Q: What surface does this 71-residue minibinder cover on its target, the bacterial molecular chaperone TorD?

Target sequence: MERFKKYKFFAHLFAYPERKEDFFETLKKFYPFENIQPLEELQKIPFEELQAEYTSLFVANFPKVPCKPYQSFFESQTLMGEPTFRCEKFYGLFNLETGKELPDAVYVELDFCAFLIKLKEETPYGEDKRKLEVIFREFFKTCVVWMEKFAHCVKKNTNLKPLRELSTLFEEFIREEREKLGV

Starting binder: MSAFEEWVEFILKIILFLIKKVEKIKKEGDFSLELKNKDIEEVDEETKEEVKENLEDLKDYFKDELEDEEN

The two are predicted to dock like this:
């Protein structure tokens, strides 16, 4: 349960906040840490200011967007690179596809990890669970490990203290998962 | 049966499981990914071929699971 919530929380944390109530309701639903203060402090920021910060970090900025939330951008400074098609193939194993988002977006990749954890919990047979863990490990190794760099980028570039704190927790989470999976 | 064929059968079983459970899983997780074909009671040949193609494209990532049973 706790790993599932961490993947869901960080997936939603790095999606653009379209509506204040929806954004924070979802983050509270999945909040996985004892200390709620970073989320409470994030919620105290005027919503238009929060949206402006997300825009400047992830969408549009001068002279450049520092932390575009796509694996292909971090690996090759282009969109629609090899990671985009690799992620698509992983999702396609289970007949899944993205809606409007690119397959290698941070929130989509983390969401798939959470999906695999949930699927493993719902699957009754141990050999099926083992195969799902093999898929999880290979997906994490190839589509998630890069997010340590993404977390560092957000930590370094955000002007918002609570977002810096949450991005530090994200960096730590990725390192913990790397150690657990041996990647 | 080869390891590749065993993995294809496993994946197809999971897809059928997802068709039956997708509404529950989406409610509990609020997931953004969508099933491509929701209207099947069994996996059609097109879906089976797509699964094989996707697994083949990813086989190097799964080599420890696939290569020692192909012969």
């Amino acid at each position: 349960m706790e790993r599932f919530k961490k993947y869901k929380f960080f997936a939603h944390l790095f999606a653009y906040p379209e509506r204040k109530e929806d954004f924070f309701e979802t983050l509270k639903k999945f909040y996985p840490f004892e200390n709620i203060q970073p989320l409470e402090e994030l919620q105290k920021i005027p919503f238009e200011e929060l949206q402006a910060e997300y825009t400047s970090l992830f969408v549009a900025n001068f002279p450049k967007v520092p932390c575009k939330p796509y694996q292909s951008f971090f690996e090759s400074q282009t969109l629609m690179g090899e990671p985009t098609f690799r992620c698509e193939k992983f999702y396609g194993l289970f007949n899944l596809e993205t809606g409007k988002e690119l397959p290698d977006a941070v929130y989509v990749e983390l969401d798939f990890c959470a999906f695999l954890i949930k699927l493993k919990e719902e699957t009754p047979y141990g050999e099926d669970k083992r195969k799902l863990e093999v898929i999880f490990r290979e997906f994490f190794k190839t589509c998630v490990v890069w997010m340590e760099k993404f977390a560092h980028c957000v930590k370094k570039n955000t002007n918002l203290k609570p977002l810096r704190e949450l991005s530090t927790l994200f960096e730590e989470f990725i390192r913990e998962e790397r150690e657990k999976l041996g990647v | 049966m080869s390891a590749f064929e065993e993995w294809v059968e496993f994946i197809l079983k999971i897809i059928l499981f997802l068709i039956k459970k997708v509404e529950k899983i989406k409610k509990e997780g609020d997931f953004s990914l969508e099933l491509k074909n929701k209207d099947i009671e069994e996996v059609d040949e097109e879906t089976k071929e797509e699964v094989k193609e996707n697994l083949e494209d990813l086989k190097d990532y799964f080599k420890d699971e696939l290569e020692d049973e192909e012969n």

A: It covers a largely helical, hydrophobic surface, including target Phe90, Leu93, Phe94, Phe115 and Leu119, bordered by charged residues. Two binder helices lie across it, while a loop and short strand run beside target Asn95 to Thr98. All structures and outcomes here are computed predictions, not laboratory measurements.

Q: If p.Asp30His is made, does predicted binding suffer?

A: No, it is expected to hold steady. This binder loop position keeps its backbone hydrogen bond to target Lys8, and histidine adds packing and a hydrogen bond with target Thr26. Neighbouring binder Gly29 and Phe31 lose contacts, which may cancel the gain.

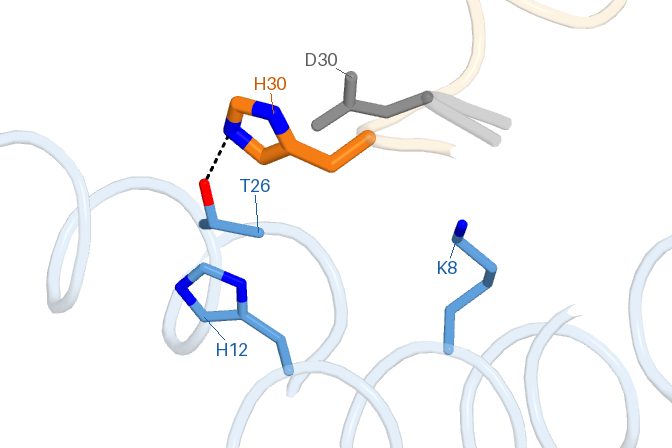
The change p.Asp30His near target Lys8, His12 and Thr26, with the old side chain gray, the new one orange and target residues blue. These views use one predicted model apiece and draw its polar contacts as dashes; only those that persist from model to model count as bonds in the text.

Q: Does p.Tyr61Asn outperform the best design so far?

A: No, they are predicted to perform alike. In the binder's second helix, tyrosine rests against target Arg86, Glu138 and Thr142. The smaller asparagine instead touches target Phe90 and hydrogen-bonds to Thr142, apparently a fair exchange.

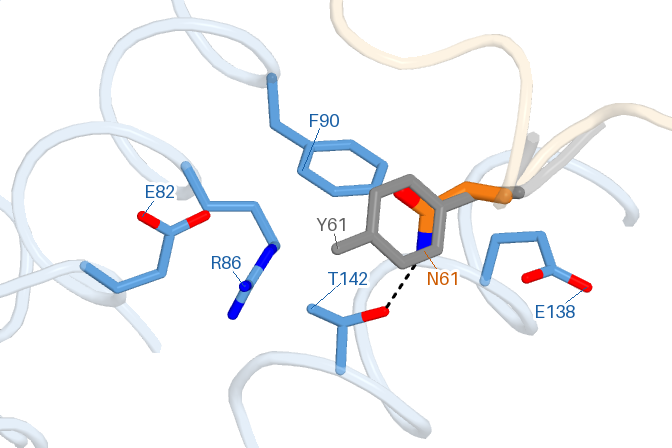
The change p.Tyr61Asn with target Arg86, Phe90, Glu138 and Thr142.

Q: Is p.Asp30Asn predicted to be an improvement?

A: No, it is roughly equal. The hydrogen bond to target Lys8 comes from the binder's backbone and survives, so the negative charge seems dispensable. The starting binder remains the best design so far.

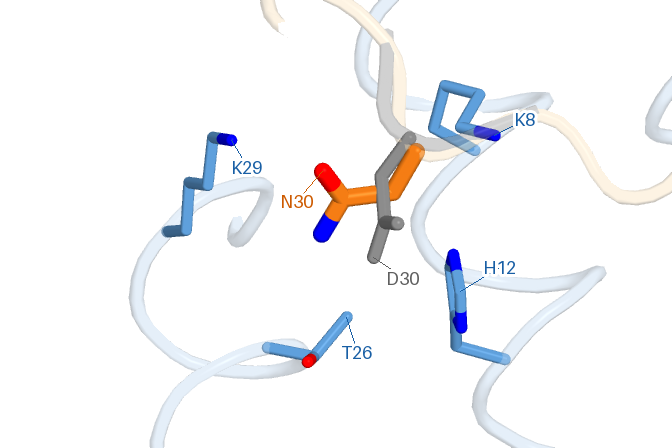
The change p.Asp30Asn with target Lys8, His12, Thr26 and Lys29.

Q: Does p.Ile25Trp weaken binding?

A: No, it strengthens predicted binding and is carried forward. Isoleucine in the binder's first helix touches only target Phe115. Tryptophan also reaches target Lys118, Leu119 and Glu122, and hydrogen-bonds to that glutamate. A broad ring with a hydrogen-bond donor probably suits this meeting of hydrophobic and charged surface.

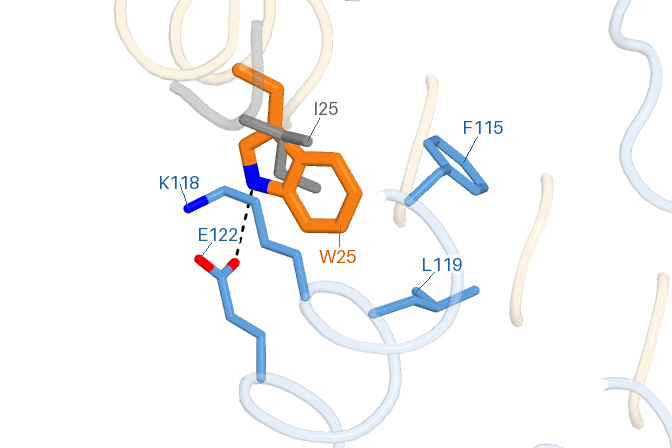
The change p.Ile25Trp with target Phe115, Lys118, Leu119 and Glu122.

Q: Tell me plainly whether adding p.Asp57Ser helps or harms.

A: Neither, in the predictions. Serine in the second helix still lies against target Lys89 but cannot keep aspartate's salt bridge to it, suggesting that this charge pair adds little by itself.

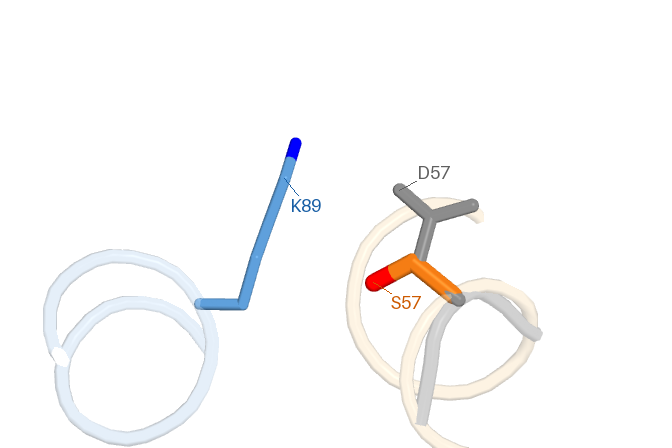
The change p.Asp57Ser beside target Lys89.

Q: How does p.Lys36Arg compare with the best design so far?

A: It is modelled to bind just as well. Arginine keeps the binder strand's backbone hydrogen bond to target Asn95 and its packing against Asn95 and Glu97. A new salt bridge to target Glu97 brings no evident benefit.

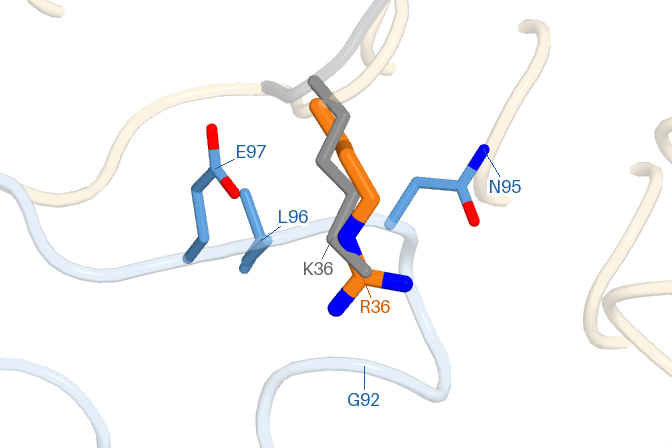
The change p.Lys36Arg with target Asn95, Leu96 and Glu97.

Q: With p.Leu55Asn, does binding suffer?

A: Yes, predicted binding suffers. Leucine in the second helix sits against target Leu93, which asparagine hardly reaches. Binder Ile11 also loses its contact with that residue. A polar amide probably disrupts this hydrophobic cluster, and the leucine stays.

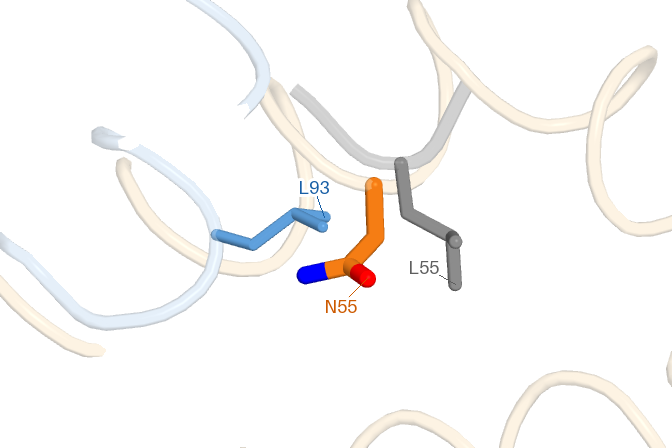
The change p.Leu55Asn beside target Leu93.

Q: Does p.Phe10Tyr outperform the best design so far?

A: No, their computed binding is alike. The first-helix ring stays against target Lys131 and Leu132 but loses Asp128, as does binder Lys13's salt bridge. Nearby binder residues pick up target Thr123 and Tyr125, perhaps compensating.

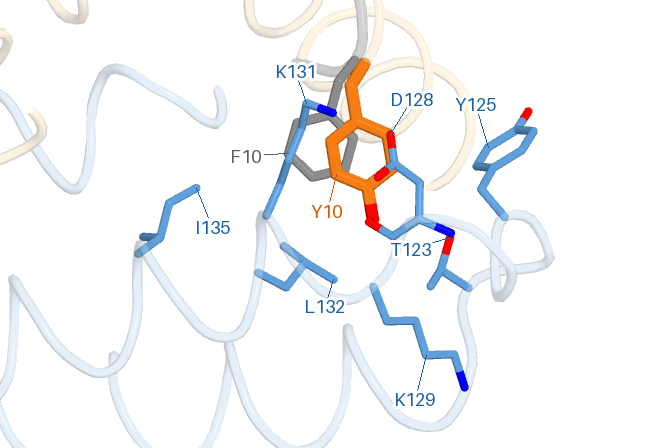
The change p.Phe10Tyr with target Thr123, Tyr125, Asp128, Lys131 and Leu132.

Q: Is p.Phe10Val a predicted improvement?

A: No, it comes out about equal. Valine keeps phenylalanine's contacts with target Asp128 and Lys131 but misses Leu132, which binder Ile14 now touches. An aromatic ring seems optional here.

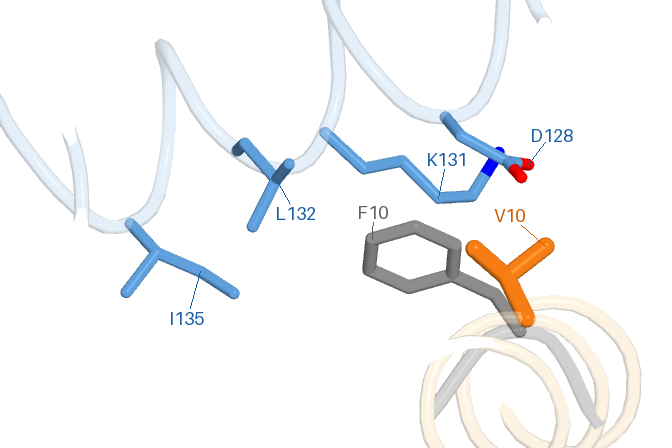
The change p.Phe10Val with target Asp128, Lys131 and Leu132.

Q: Does p.Phe31Glu weaken binding?

A: No, predicted binding looks unaffected. The loop phenylalanine lies against target Phe4, Asp111, Ala114, Phe115 and Lys118, whereas glutamate offers only a backbone hydrogen bond to target Lys8. Adjustments elsewhere may offset that loss: binder Leu18 gains target Phe94 and Leu119, and binder Lys21 forms a salt bridge with target Glu122.

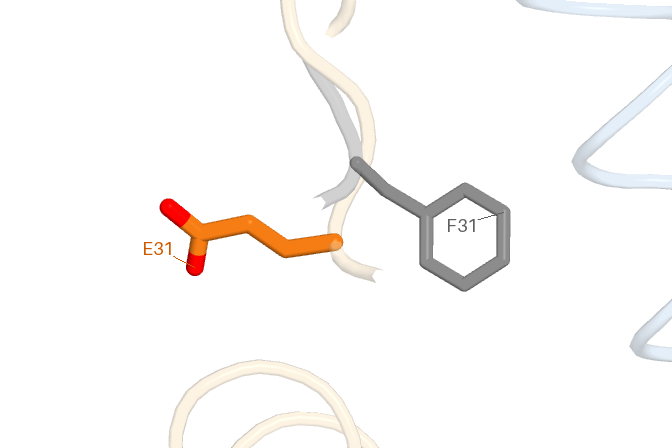
The change p.Phe31Glu, with the old binder laid onto the new pose and no target residue near enough to draw.

Q: Does p.Glu65Asp help or harm?

A: It harms predicted binding and is not kept. Aspartate shortens this second-helix side chain by one carbon, yet retains both the salt bridge to target Arg130 and the packing against Val134. The contacts do not explain the decline.

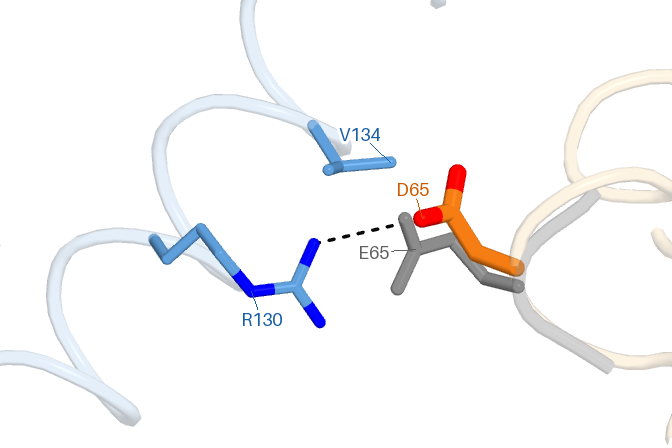
The change p.Glu65Asp with target Arg130 and Val134.

Q: Describe how p.Asn37Phe binds compared with the best design so far.

A: It is predicted to bind more tightly, and is carried forward alongside p.Ile25Trp. Asparagine in the binder strand only grazes target Asn95, while phenylalanine packs against Asn95 and Leu96, plausibly burying more nonpolar surface.

The strand pairing also shifts by two residues. Binder Lys38 replaces Lys36 as the backbone partner of target Asn95, while binder Lys36 and Glu34 pair with target Glu97 and Gly99. The benefit may come from this rearrangement as well as from the ring's own contacts.

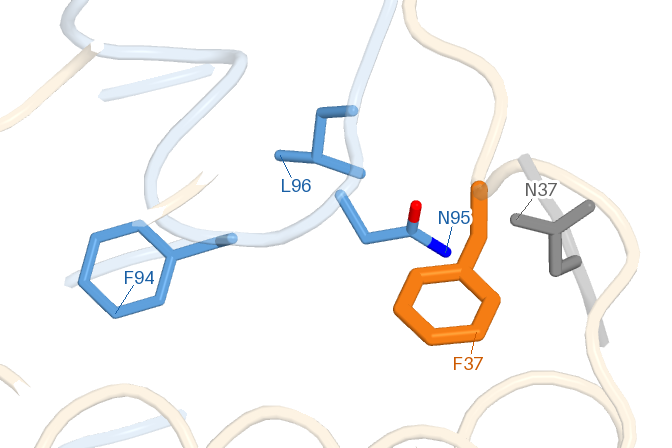
The change p.Asn37Phe with target Phe94, Asn95 and Leu96, the old binder laid onto the new pose.

Q: If p.Phe31Trp is added to that design, does binding suffer?

A: No, it is predicted to hold steady. Tryptophan keeps the loop's backbone hydrogen bond to target Lys8 and its contact with Phe115, and also reaches target Leu96. Binder Leu18 and Leu35 lose some packing, so the larger ring may simply redistribute contact.

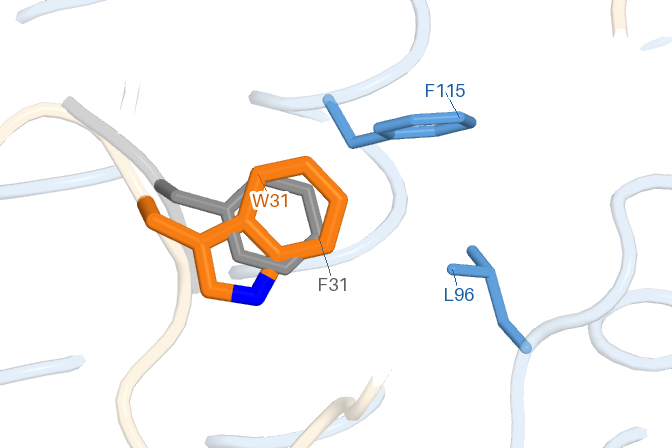
The change p.Phe31Trp with target Leu96 and Phe115.

Q: Does p.Glu65Tyr outperform the best design so far?

A: No, they perform alike in the predictions. Tyrosine stays against target Val134 and gives up the salt bridge to Arg130. Since aspartate keeps that bridge and fares worse, charge pairing does not seem to decide the outcome here.

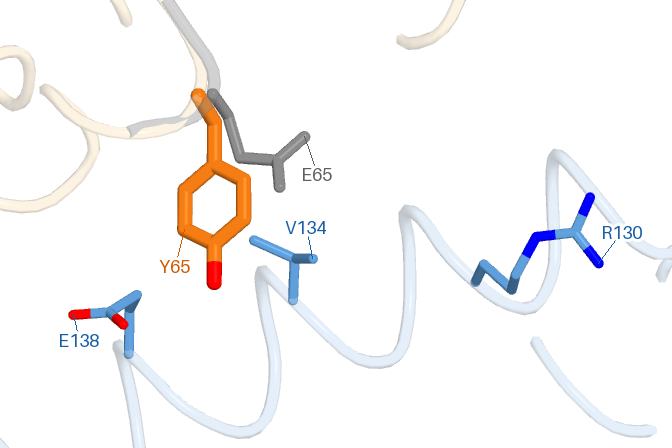
The change p.Glu65Tyr with target Arg130, Val134 and Glu138.

Q: Is p.Ile15Lys predicted to be an improvement?

A: No, it is a step backward. Isoleucine in the first helix rests on target Phe94 and Asn95. Lysine touches target Leu93 and Asn95 and hydrogen-bonds to Asn95 and the Gly92 backbone, but leaves Phe94. Binder Ile14 also loses target Leu119. The new bonds probably cannot repay the lost packing and the cost of placing a charge among hydrophobic residues.

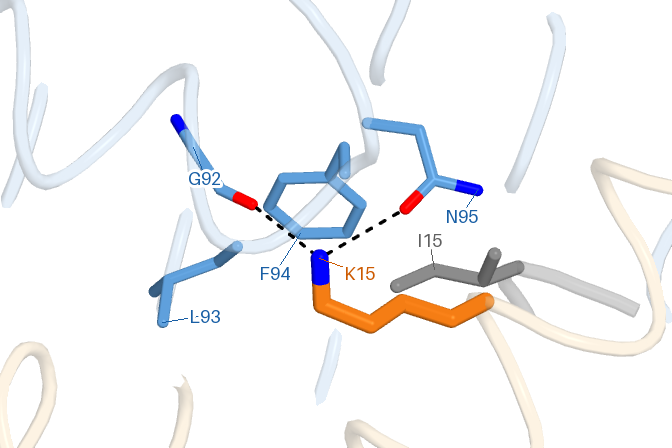
The change p.Ile15Lys with target Gly92, Leu93, Phe94 and Asn95.

Q: Does p.Phe62Leu weaken binding?

A: No, modelled binding looks unchanged. Phenylalanine in the second helix spans target Phe90, Val134, Ile135 and Glu138, while leucine retains only Glu138. The position stays hydrophobic, but the contacts leave it unclear why losing so much packing is tolerated.

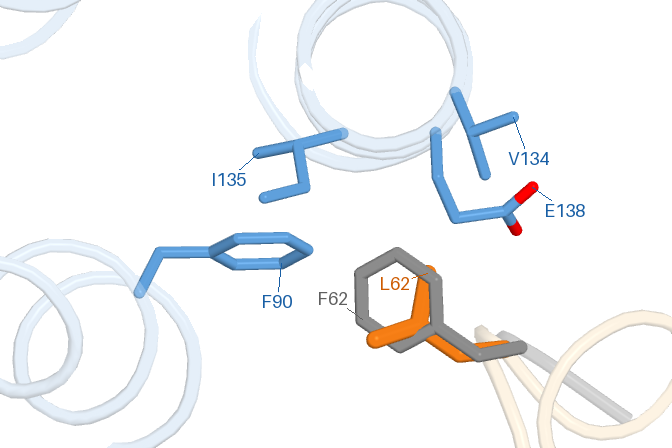
The change p.Phe62Leu with target Phe90, Val134, Ile135 and Glu138.

Q: Tell me plainly whether p.Lys21Asn helps or harms.

A: Neither, as predicted binding stays about level. This first-helix lysine only brushes target Glu122, and asparagine makes no consistent target contact, so there is probably little to lose.

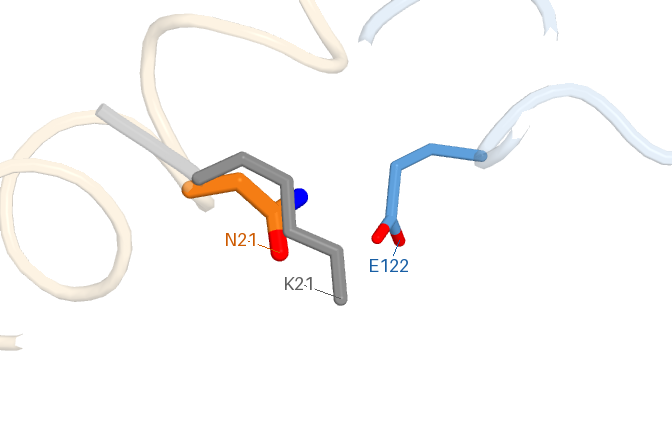
The change p.Lys21Asn near target Glu122.

Q: Which design is best overall?

A: The one carrying p.Ile25Trp and p.Asn37Phe. Its predicted binding is far better than the starting binder's, and its interface is modelled with confidence.

Final binder: MSAFEEWVEFILKIILFLIKKVEKWKKEGDFSLELKFKDIEEVDEETKEEVKENLEDLKDYFKDELEDEEN

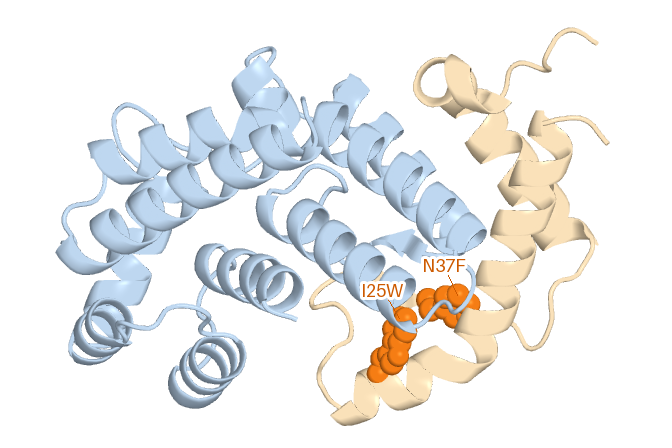
The whole final complex, with the target pale blue, the binder pale orange and the side chains from p.Ile25Trp and p.Asn37Phe as orange spheres.

Q: What does this target want from a binder?

A: The predictions favor large aromatic side chains at two lightly engaged binder positions: tryptophan at 25, reaching from target Phe115 to Glu122, and phenylalanine at 37, against target Asn95 and Leu96 within a backbone-paired strand. They also favor keeping binder Ile15 and Leu55 hydrophobic, against target Phe94 and Leu93. Binder Trp7, Ile11, Ile14, Phe17, Leu18 and Leu58 supply further nonpolar packing, although no design tests them directly.

Binder positions 10, 30, 31, 61 and 62 tolerate the replacements tried, and adding a salt bridge at 36 or removing one at 57 makes little predicted difference. At binder position 65, glutamate and tyrosine both serve, while aspartate is disfavored for unclear reasons. The predictions argue against polar or charged replacements facing target Leu93 and Phe94, even when they bring new hydrogen bonds.